The helical face of the Importin N-terminal domain of chicken Exportin-7 poses a mixed chemical problem: a binder has to cover a run of leucine, valine and alanine side chains while also accommodating the arginines beside them. The design here is a 94-residue helical minibinder. All structures and binding effects below are computed predictions, not measurements.

Target sequence: AEKALVEFTNSPDCLSKCQLLLERGSSSYSQLLAATCLTKLVSRTNNPLPLEQRIDIRNYVLNYLAT

Starting binder: SPKEAKVETLLILIELIIKFLKEGATEEEIKSAMKAFAKAAKRIAKLTSSKKKAKRIIELGEELVEEAKKETDNKKLIKAAKEFLKKLKEVLSN

Backbone model:
Amino acid sequence: AEKALVEFTNSPDCLSKCQLLLERGSSSYSQLLAATCLTKLVSRTNNPLPLEQRIDIRNYVLNYLAT
Amino acid sequence: SPKEAKVETLLILIELIIKFLKEGATEEEIKSAMKAFAKAAKRIAKLTSSKKKAKRIIELGEELVEEAKKETDNKKLIKAAKEFLKKLKEVLSN
């Protein structure tokens, strides 16, 4: 499970998939998985996200929390 | 349970925002986040079956917004956000 999560977070489209799961997730469990993946993606030290993407994630998450 | 998963999702995302704030944020960005956290607390309270816990969770959010109104030091504001999350987790675990 942890290896699969690491492989998912290394995928080039991981960020867009996490956002899709948060917006369209049919269950609370898929939304939880997306939040966990997003946290790992933001926290990784190998191949860190560029500043623009980090800002986009921050703004997206803030809106998600507020609505 | 679906409600527990939703609550945990919100807690994870609050913690993530606090990490972003610690990396660097303006006073206005921190205060905006604190307001968002209070709104998330209301959502968590709606998912909480205990009326006593739900009332306490809402109070925590209101206290956070009040702190945001009167405090201007970024380090103190971030500390207040961290204490909010700690207390929120304590209420939910009891």
């Amino acid at each position: 499970a942890e290896k699969a999560l690491v492989e998912f977070t290394n995928s080039p489209d991981c960020l867009s998939k996490c956002q899709l799961l948060l917006e369209r997730g049919s269950s609370s469990y898929s939304q939880l998985l997306a939040a966990t993946c997003l946290t790992k993606l933001v926290s990784r030290t190998n191949n860190p996200l560029p500043l623009e993407q980090r800002i986009d994630i921050r703004n997206y998450v803030l809106n998600y929390l507020a609505t | 349970s679906p409600k527990e998963a939703k609550v945990e999702t919100l807690l994870i995302l609050i913690e993530l925002i606090i990490k972003f704030l610690k990396e660097g944020a303006t006073e206005e960005e921190i205060k905006s986040a604190m307001k968002a956290f209070a709104k998330a607390a209301k959502r968590i309270a709606k998912l909480t079956s205990s009326k006593k816990k739900a009332k306490r969770i809402i109070e925590l959010g209101e206290e956070l917004v009040e702190e945001a109104k009167k405090e201007t030091d970024n380090k103190k504001l971030i500390k207040a956000a961290k204490e909010f999350l700690k207390k929120l987790k304590e209420v939910l675990s009891n």

In the starting model, binder helix 1 runs along the target from S28 to V42 and also meets V61, L62 and L65. Binder helix 2 covers the target's L65 to T67, and the binder's E23 and E29 form salt bridges with the target's R54 and R58, respectively. Each step mutates the template, meaning the best binder so far, and is compared with it.

## Step 1: L13A+E23K+A33Q

L13A+E23K+A33Q is predicted to weaken binding. In helix 1, L13 fills the space among the target's A35, V61, Y64 and L65, which alanine can hardly reach. The loop mutation E23K replaces the salt bridge to target R54 with neighbouring positive charges. Q33 gains contact with target L62, but the binder's I14, L16 and I17 each lose a contact. Lost packing and charge repulsion are both plausible causes.

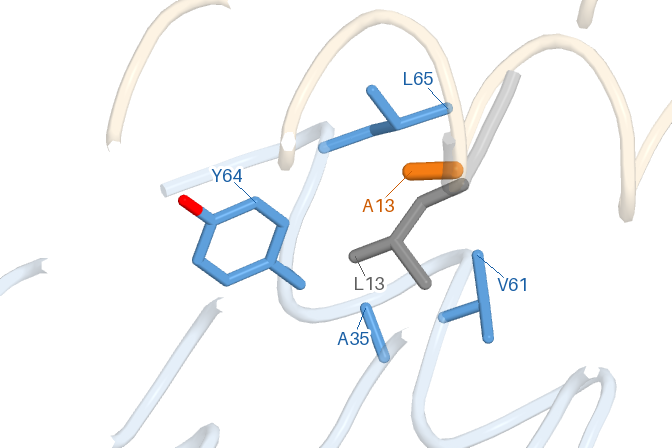
L13A beside target A35, V61, Y64 and L65, with the old side chain gray, the new one orange and target residues blue. Here and below, any dashes link polar atoms that lie close in one sampled model; some don't hold up in repeat predictions, and the text doesn't count them.

## Step 2: E8Q

With E8Q, predicted binding is essentially unchanged. E8 in helix 1 rests against target L32, while glutamine only grazes it. The charge seems to matter little here, as might be expected next to a leucine.

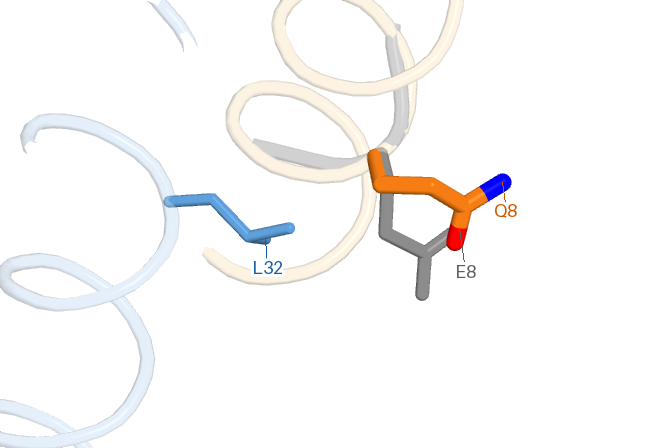
E8Q beside target L32.

## Step 3: F20W+E29Q+A36F

The F20W+E29Q+A36F variant is expected to be a weaker binder. Near the end of helix 1, tryptophan keeps phenylalanine's contacts with target V42, I57 and R58 but loses R54. In helix 2, Q29 gives up the salt bridge to target R58, and F36 presses against target L62, which alanine only brushed. The lost charge pair or the extra bulk could be responsible.

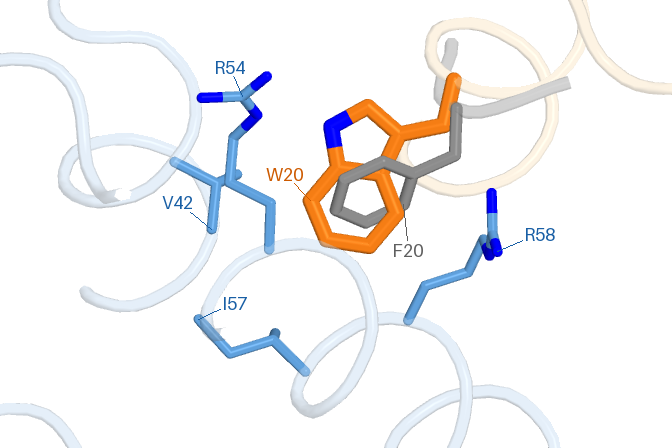
F20W with target V42, R54, I57 and R58.

## Step 4: K6G

K6G leaves predicted binding about where it was. This helix 1 lysine only skims target S28 and Q31, and glycine still skims S28, so there is apparently little to lose.

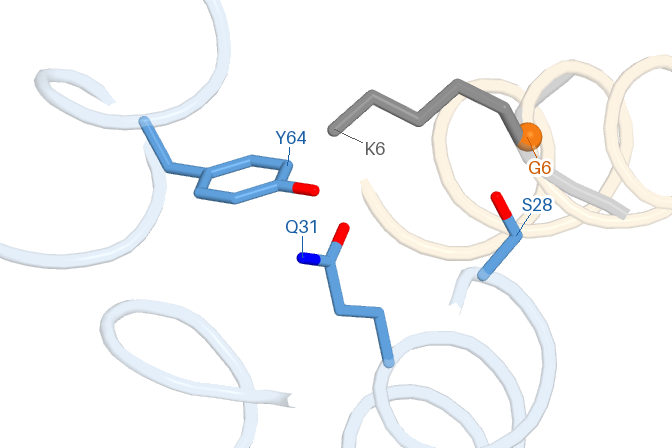
K6G near target S28, Q31 and Y64.

## Step 5: K6R+L16R+R43G

Predicted binding is far weaker for K6R+L16R+R43G. The variant cannot be placed reliably on the target, so only the old contacts offer clues. L16R puts a charge where helix 1 meets the target's nonpolar V42. R43G removes a helix 2 side chain that hydrogen-bonds to the backbone of target Y64 and L65. K6R is a conservative swap at the margin. Burying a charge at 16 is a likely problem, though it is not tested alone.

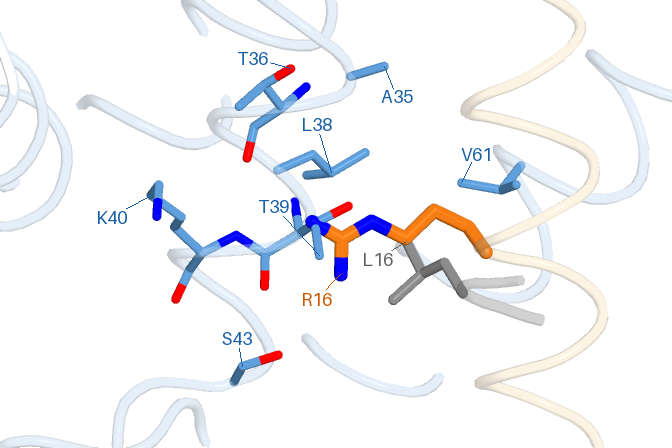
L16R laid onto the earlier design's pose, near target A35, L38, T39 and V61.

## Step 6: I58V

I58V has no appreciable effect on predicted binding. The binder's position 58 lies in helix 3, where neither side chain keeps contact with the target.

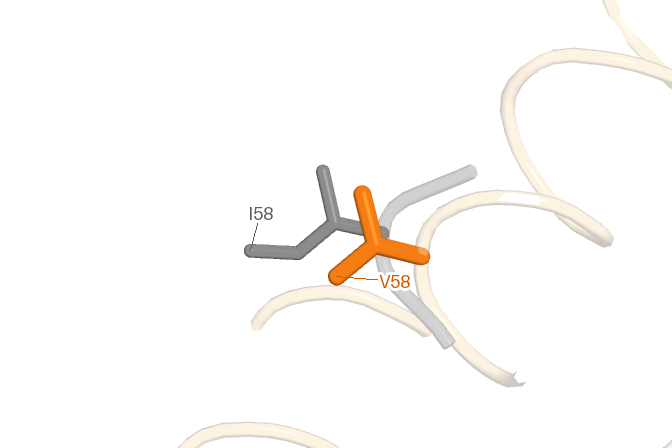
I58V, with no target residue close enough to draw.

## Step 7: L13F+L16K+A40K

L13F+L16K+A40K is predicted to weaken binding greatly. Again no dependable binding arrangement emerges. All three original residues face nonpolar surface: L13 the patch around target V61, L16 target V42, and A40 target L65. Lysine is costly to take out of water, and a rigid ring may not fit where leucine does. The shared positive charge at 16 in steps 5 and 7 is suggestive, without being proof.

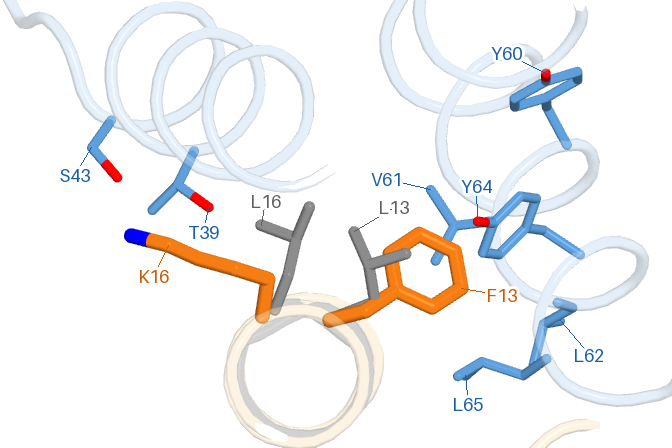
L13F and L16K laid onto the earlier design's pose, near target T39, V61, Y64 and L65.

## Step 8: V7A

For V7A, predicted binding stays about the same. This helix 1 position makes no lasting target contact with either residue. The binder's K19 picks up a contact with target S43, to no evident benefit.

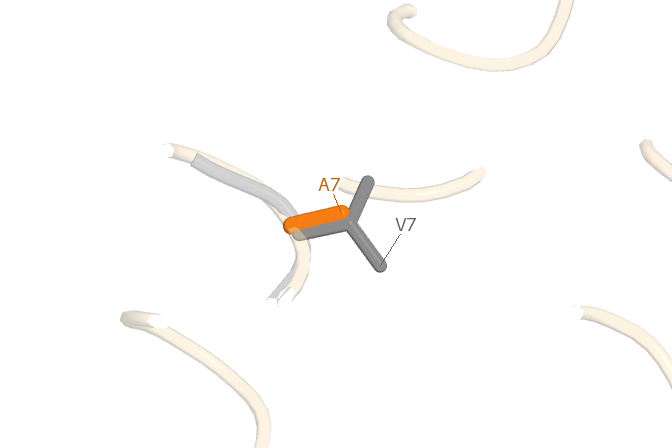
V7A, with no target residue within drawing range.

## Step 9: A40Y

A40Y is expected to make a much weaker binder. A40 in helix 2 sits against target L65. Tyrosine touches L65 and A66 and hydrogen-bonds to the target backbone at L62, L65 and A66, which looks attractive in isolation. However, the binder's I14 and F37 lose L65, and its K39 loses A66. The large ring probably displaces neighbours whose packing is worth more than the new hydrogen bonds.

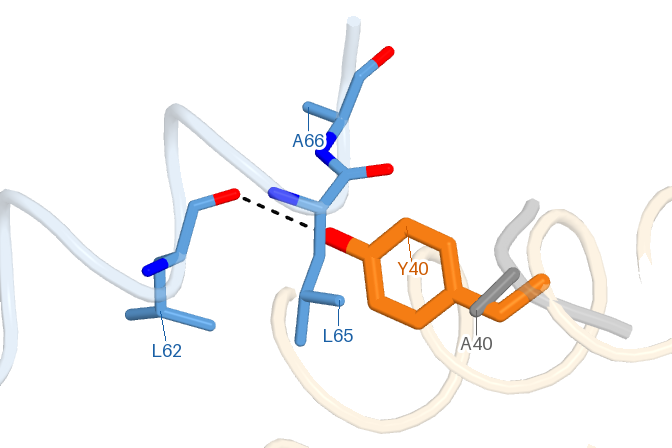
A40Y with target L62, L65 and A66.

## Step 10: L88V

Predicted binding is effectively the same with L88V. The position is in binder helix 4, and neither leucine nor valine engages the target. The starting design is still the template.

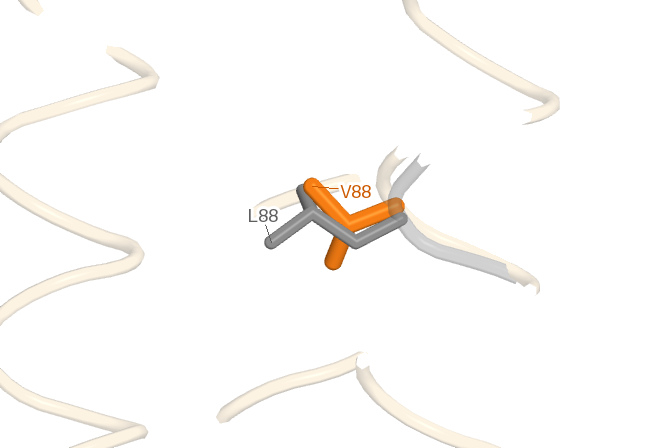
L88V, with no target residue near enough to show.

## Step 11: A5F+I12T+F20L

A5F+I12T+F20L is predicted to strengthen binding. All three mutations lie in helix 1. F5 keeps alanine's contacts with target S28 and Y29 and extends to L32, while T12 meets target A35 as isoleucine did. L20 retains target V42 and R58 but lets go of R54 and I57. Elsewhere, the binder's L16 gains target L38 and its A33 gains L62, although its S1 loses a backbone hydrogen bond to Y29.

More nonpolar coverage at one end and less bulk at the other may seat the helix better, but no single mutation can take the credit. This variant becomes the template.

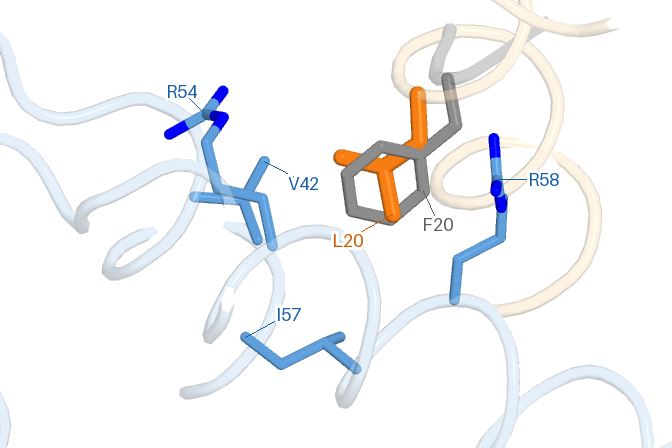
F20L with target V42, R54, I57 and R58.

## Step 12: K6E+I17R+E29D

With K6E+I17R+E29D, predicted binding is much weaker. I17 in helix 1 lies against target R58, V61 and L62. Arginine hydrogen-bonds to the R58 backbone, but it loses L62 and brings its positive charge close to that of R58. D29 preserves the salt bridge to R58, and E6 merely loosens a peripheral contact with target S28. That makes I17R the leading suspect.

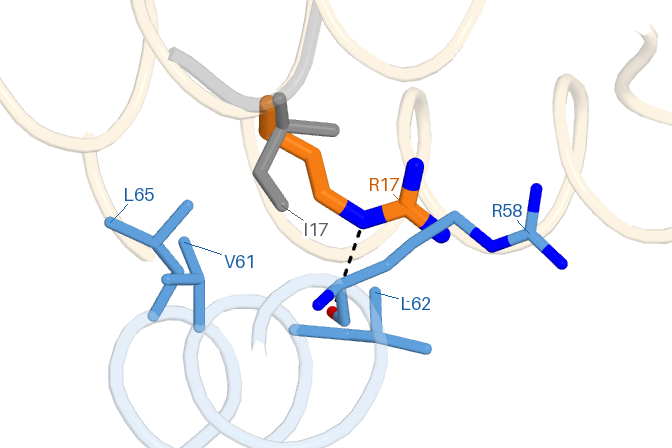
I17R with target R58, V61, L62 and L65.

## Step 13: E8Q

E8Q, now on the new template, makes little difference to predicted binding. This time glutamine keeps the contact with target L32. Together with step 2, this suggests that position 8 does not need its charge.

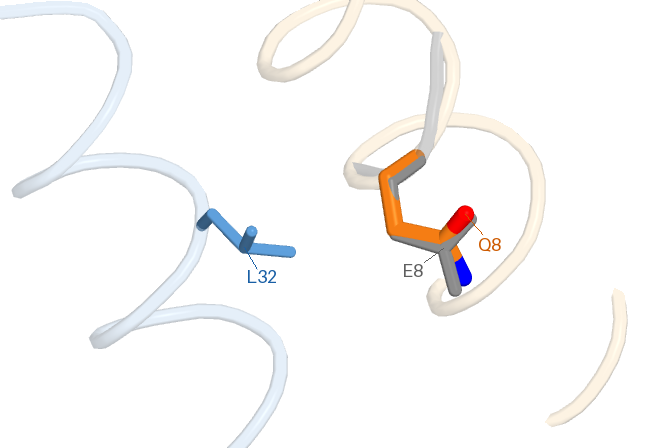
E8Q next to target L32.

## Step 14: L13M+F37M+R43Q

The L13M+F37M+R43Q variant is expected to bind about as well as the template. Methionine, flexible and nonpolar, keeps all of L13's partners. In helix 2, M37 and Q43 both fall out of contact, giving up F37's packing against target L65 and R43's backbone hydrogen bonds. The binder's K6 and T9 gain contacts with target Y64, which may compensate. Either way, F37 and R43 appear replaceable in this combination, which is not carried forward.

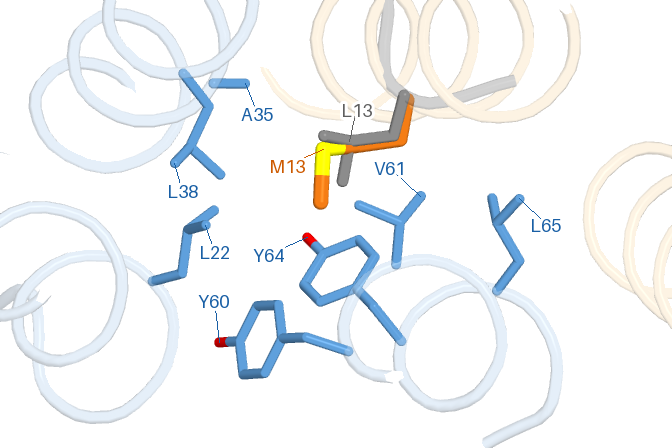
L13M with target A35, V61, Y64 and L65.

## Step 15: I17A

I17A is expected to give a stronger binder. Alanine keeps only target L62 from isoleucine's contacts, but its helix 1 neighbours gain: L16 reaches target T39, L20 reaches I57, and L21 reaches R58. A smaller side chain plausibly lets the helix settle more closely, which also fits the poor prediction for the variant with arginine here. I17A joins the template.

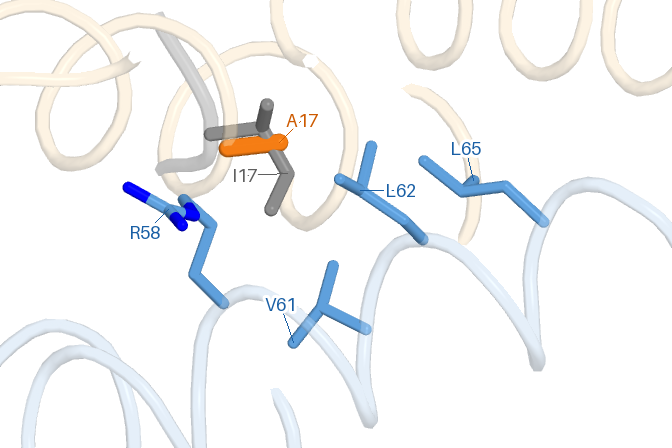
I17A with target R58, V61, L62 and L65.

## Step 16: L13H+A25S+R43Q

L13H+A25S+R43Q is predicted to weaken binding sharply. Histidine loses target A35 and puts a polar ring against V61, Y64 and L65. The start of helix 1 also loosens, with P2 losing its backbone hydrogen bond to target S28 and F5 losing L32. In the loop, S25 adds a hydrogen bond to target R58, while Q43 gives up arginine's backbone bonds. Since R43Q was tolerated in step 14, L13H is the likeliest cause.

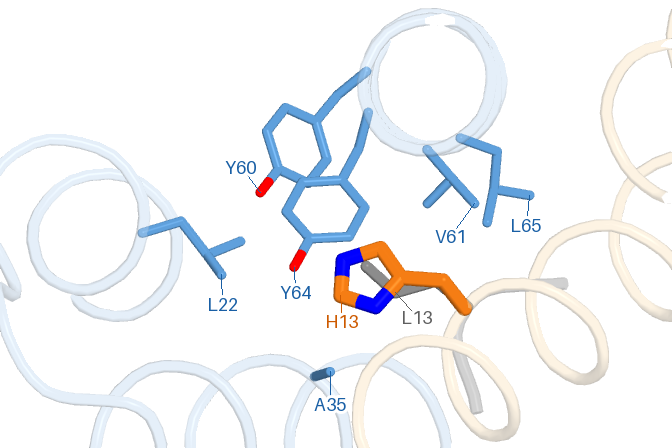
L13H with target A35, V61, Y64 and L65.

## Step 17: K39F

K39F leaves predicted binding roughly level. In helix 2, phenylalanine keeps lysine's contact with target A66 and adds T67, while the binder's A36 loses A66. At this edge of the site, the ring seems only to trade one contact for another.

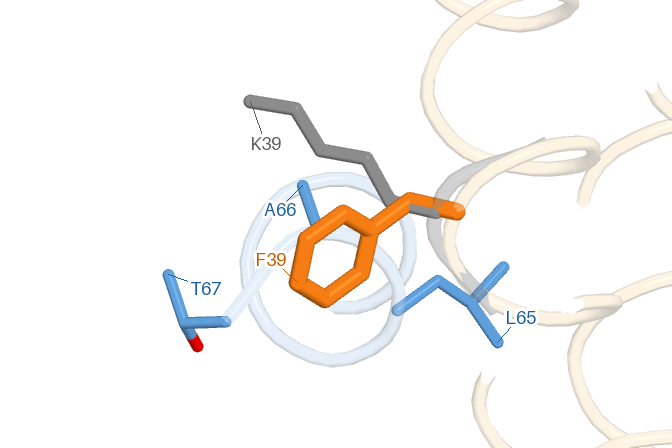
K39F near target L65, A66 and T67.

## Step 18: L16I+E23D+A40L

Predicted binding is little changed by L16I+E23D+A40L. I16 stays against target L38 and T39 but loses V42. D23 keeps the salt bridge to target R54, and adds contact with L51 and a backbone hydrogen bond to R58. L40 still meets target L65, though the binder's I14 loses it. Each mutation preserves the original's nonpolar or acidic character, which may explain the tolerance. The template stays as it is.

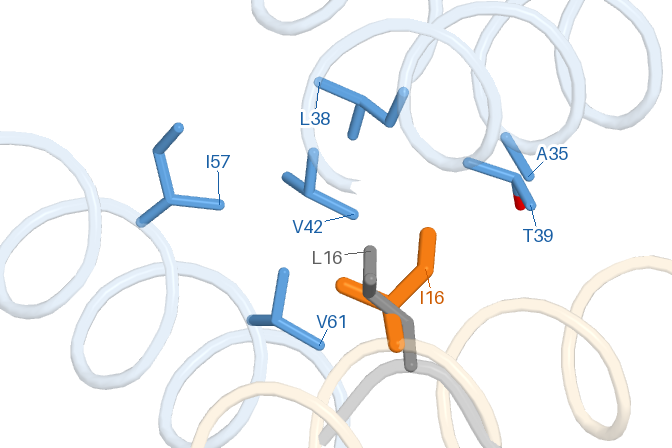
L16I with target A35, L38, T39 and V42.

## What the target wants

The best design is the step 15 template, carrying A5F+I12T+I17A+F20L. It is predicted to bind more strongly than the start, and its interface is modelled with confidence.

Final binder: SPKEFKVETLLTLIELAIKLLKEGATEEEIKSAMKAFAKAAKRIAKLTSSKKKAKRIIELGEELVEEAKKETDNKKLIKAAKEFLKKLKEVLSN

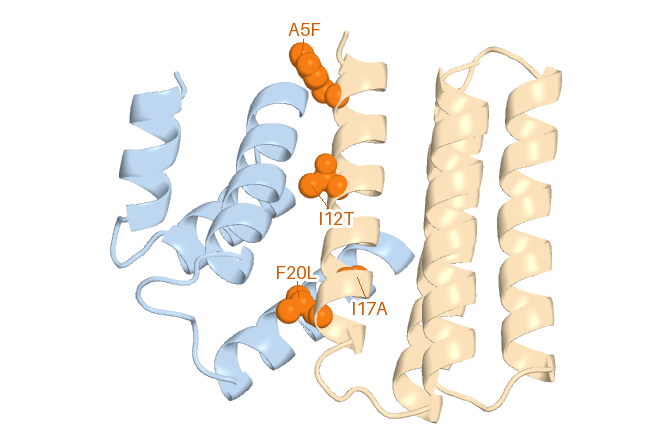
The final complex, with the target pale blue, the binder pale orange and the side chains that differ from the start as orange spheres.

The predictions favor a closely fitted, nonpolar face on binder helix 1. Position 13, against target A35, V61, Y64 and L65, suits leucine or methionine, whereas variants with alanine, phenylalanine or histidine are expected to bind more weakly. Position 16, by target L38, T39 and V42, suits leucine or isoleucine. Position 17 does best small, and its alanine is the only gain traced to a single mutation. Phenylalanine at 5, threonine at 12 and leucine at 20 are favored as a group.

In helix 2, position 40 faces target L65 and accepts alanine or, in combination, leucine. The predictions also favor keeping acids at binder positions 23 and 29, opposite target R54 and R58, although neither is tested alone. Binder positions 6, 7, 8 and 39, and the distant 58 and 88, tolerate the single mutations tried.

The models argue against tyrosine at binder position 40 and, less directly, against positive charge at 16, 17, 23 or 40 and a polar ring at 13. On this surface, they favor side chains that let their neighbours pack over ones that add hydrogen bonds at those neighbours' expense.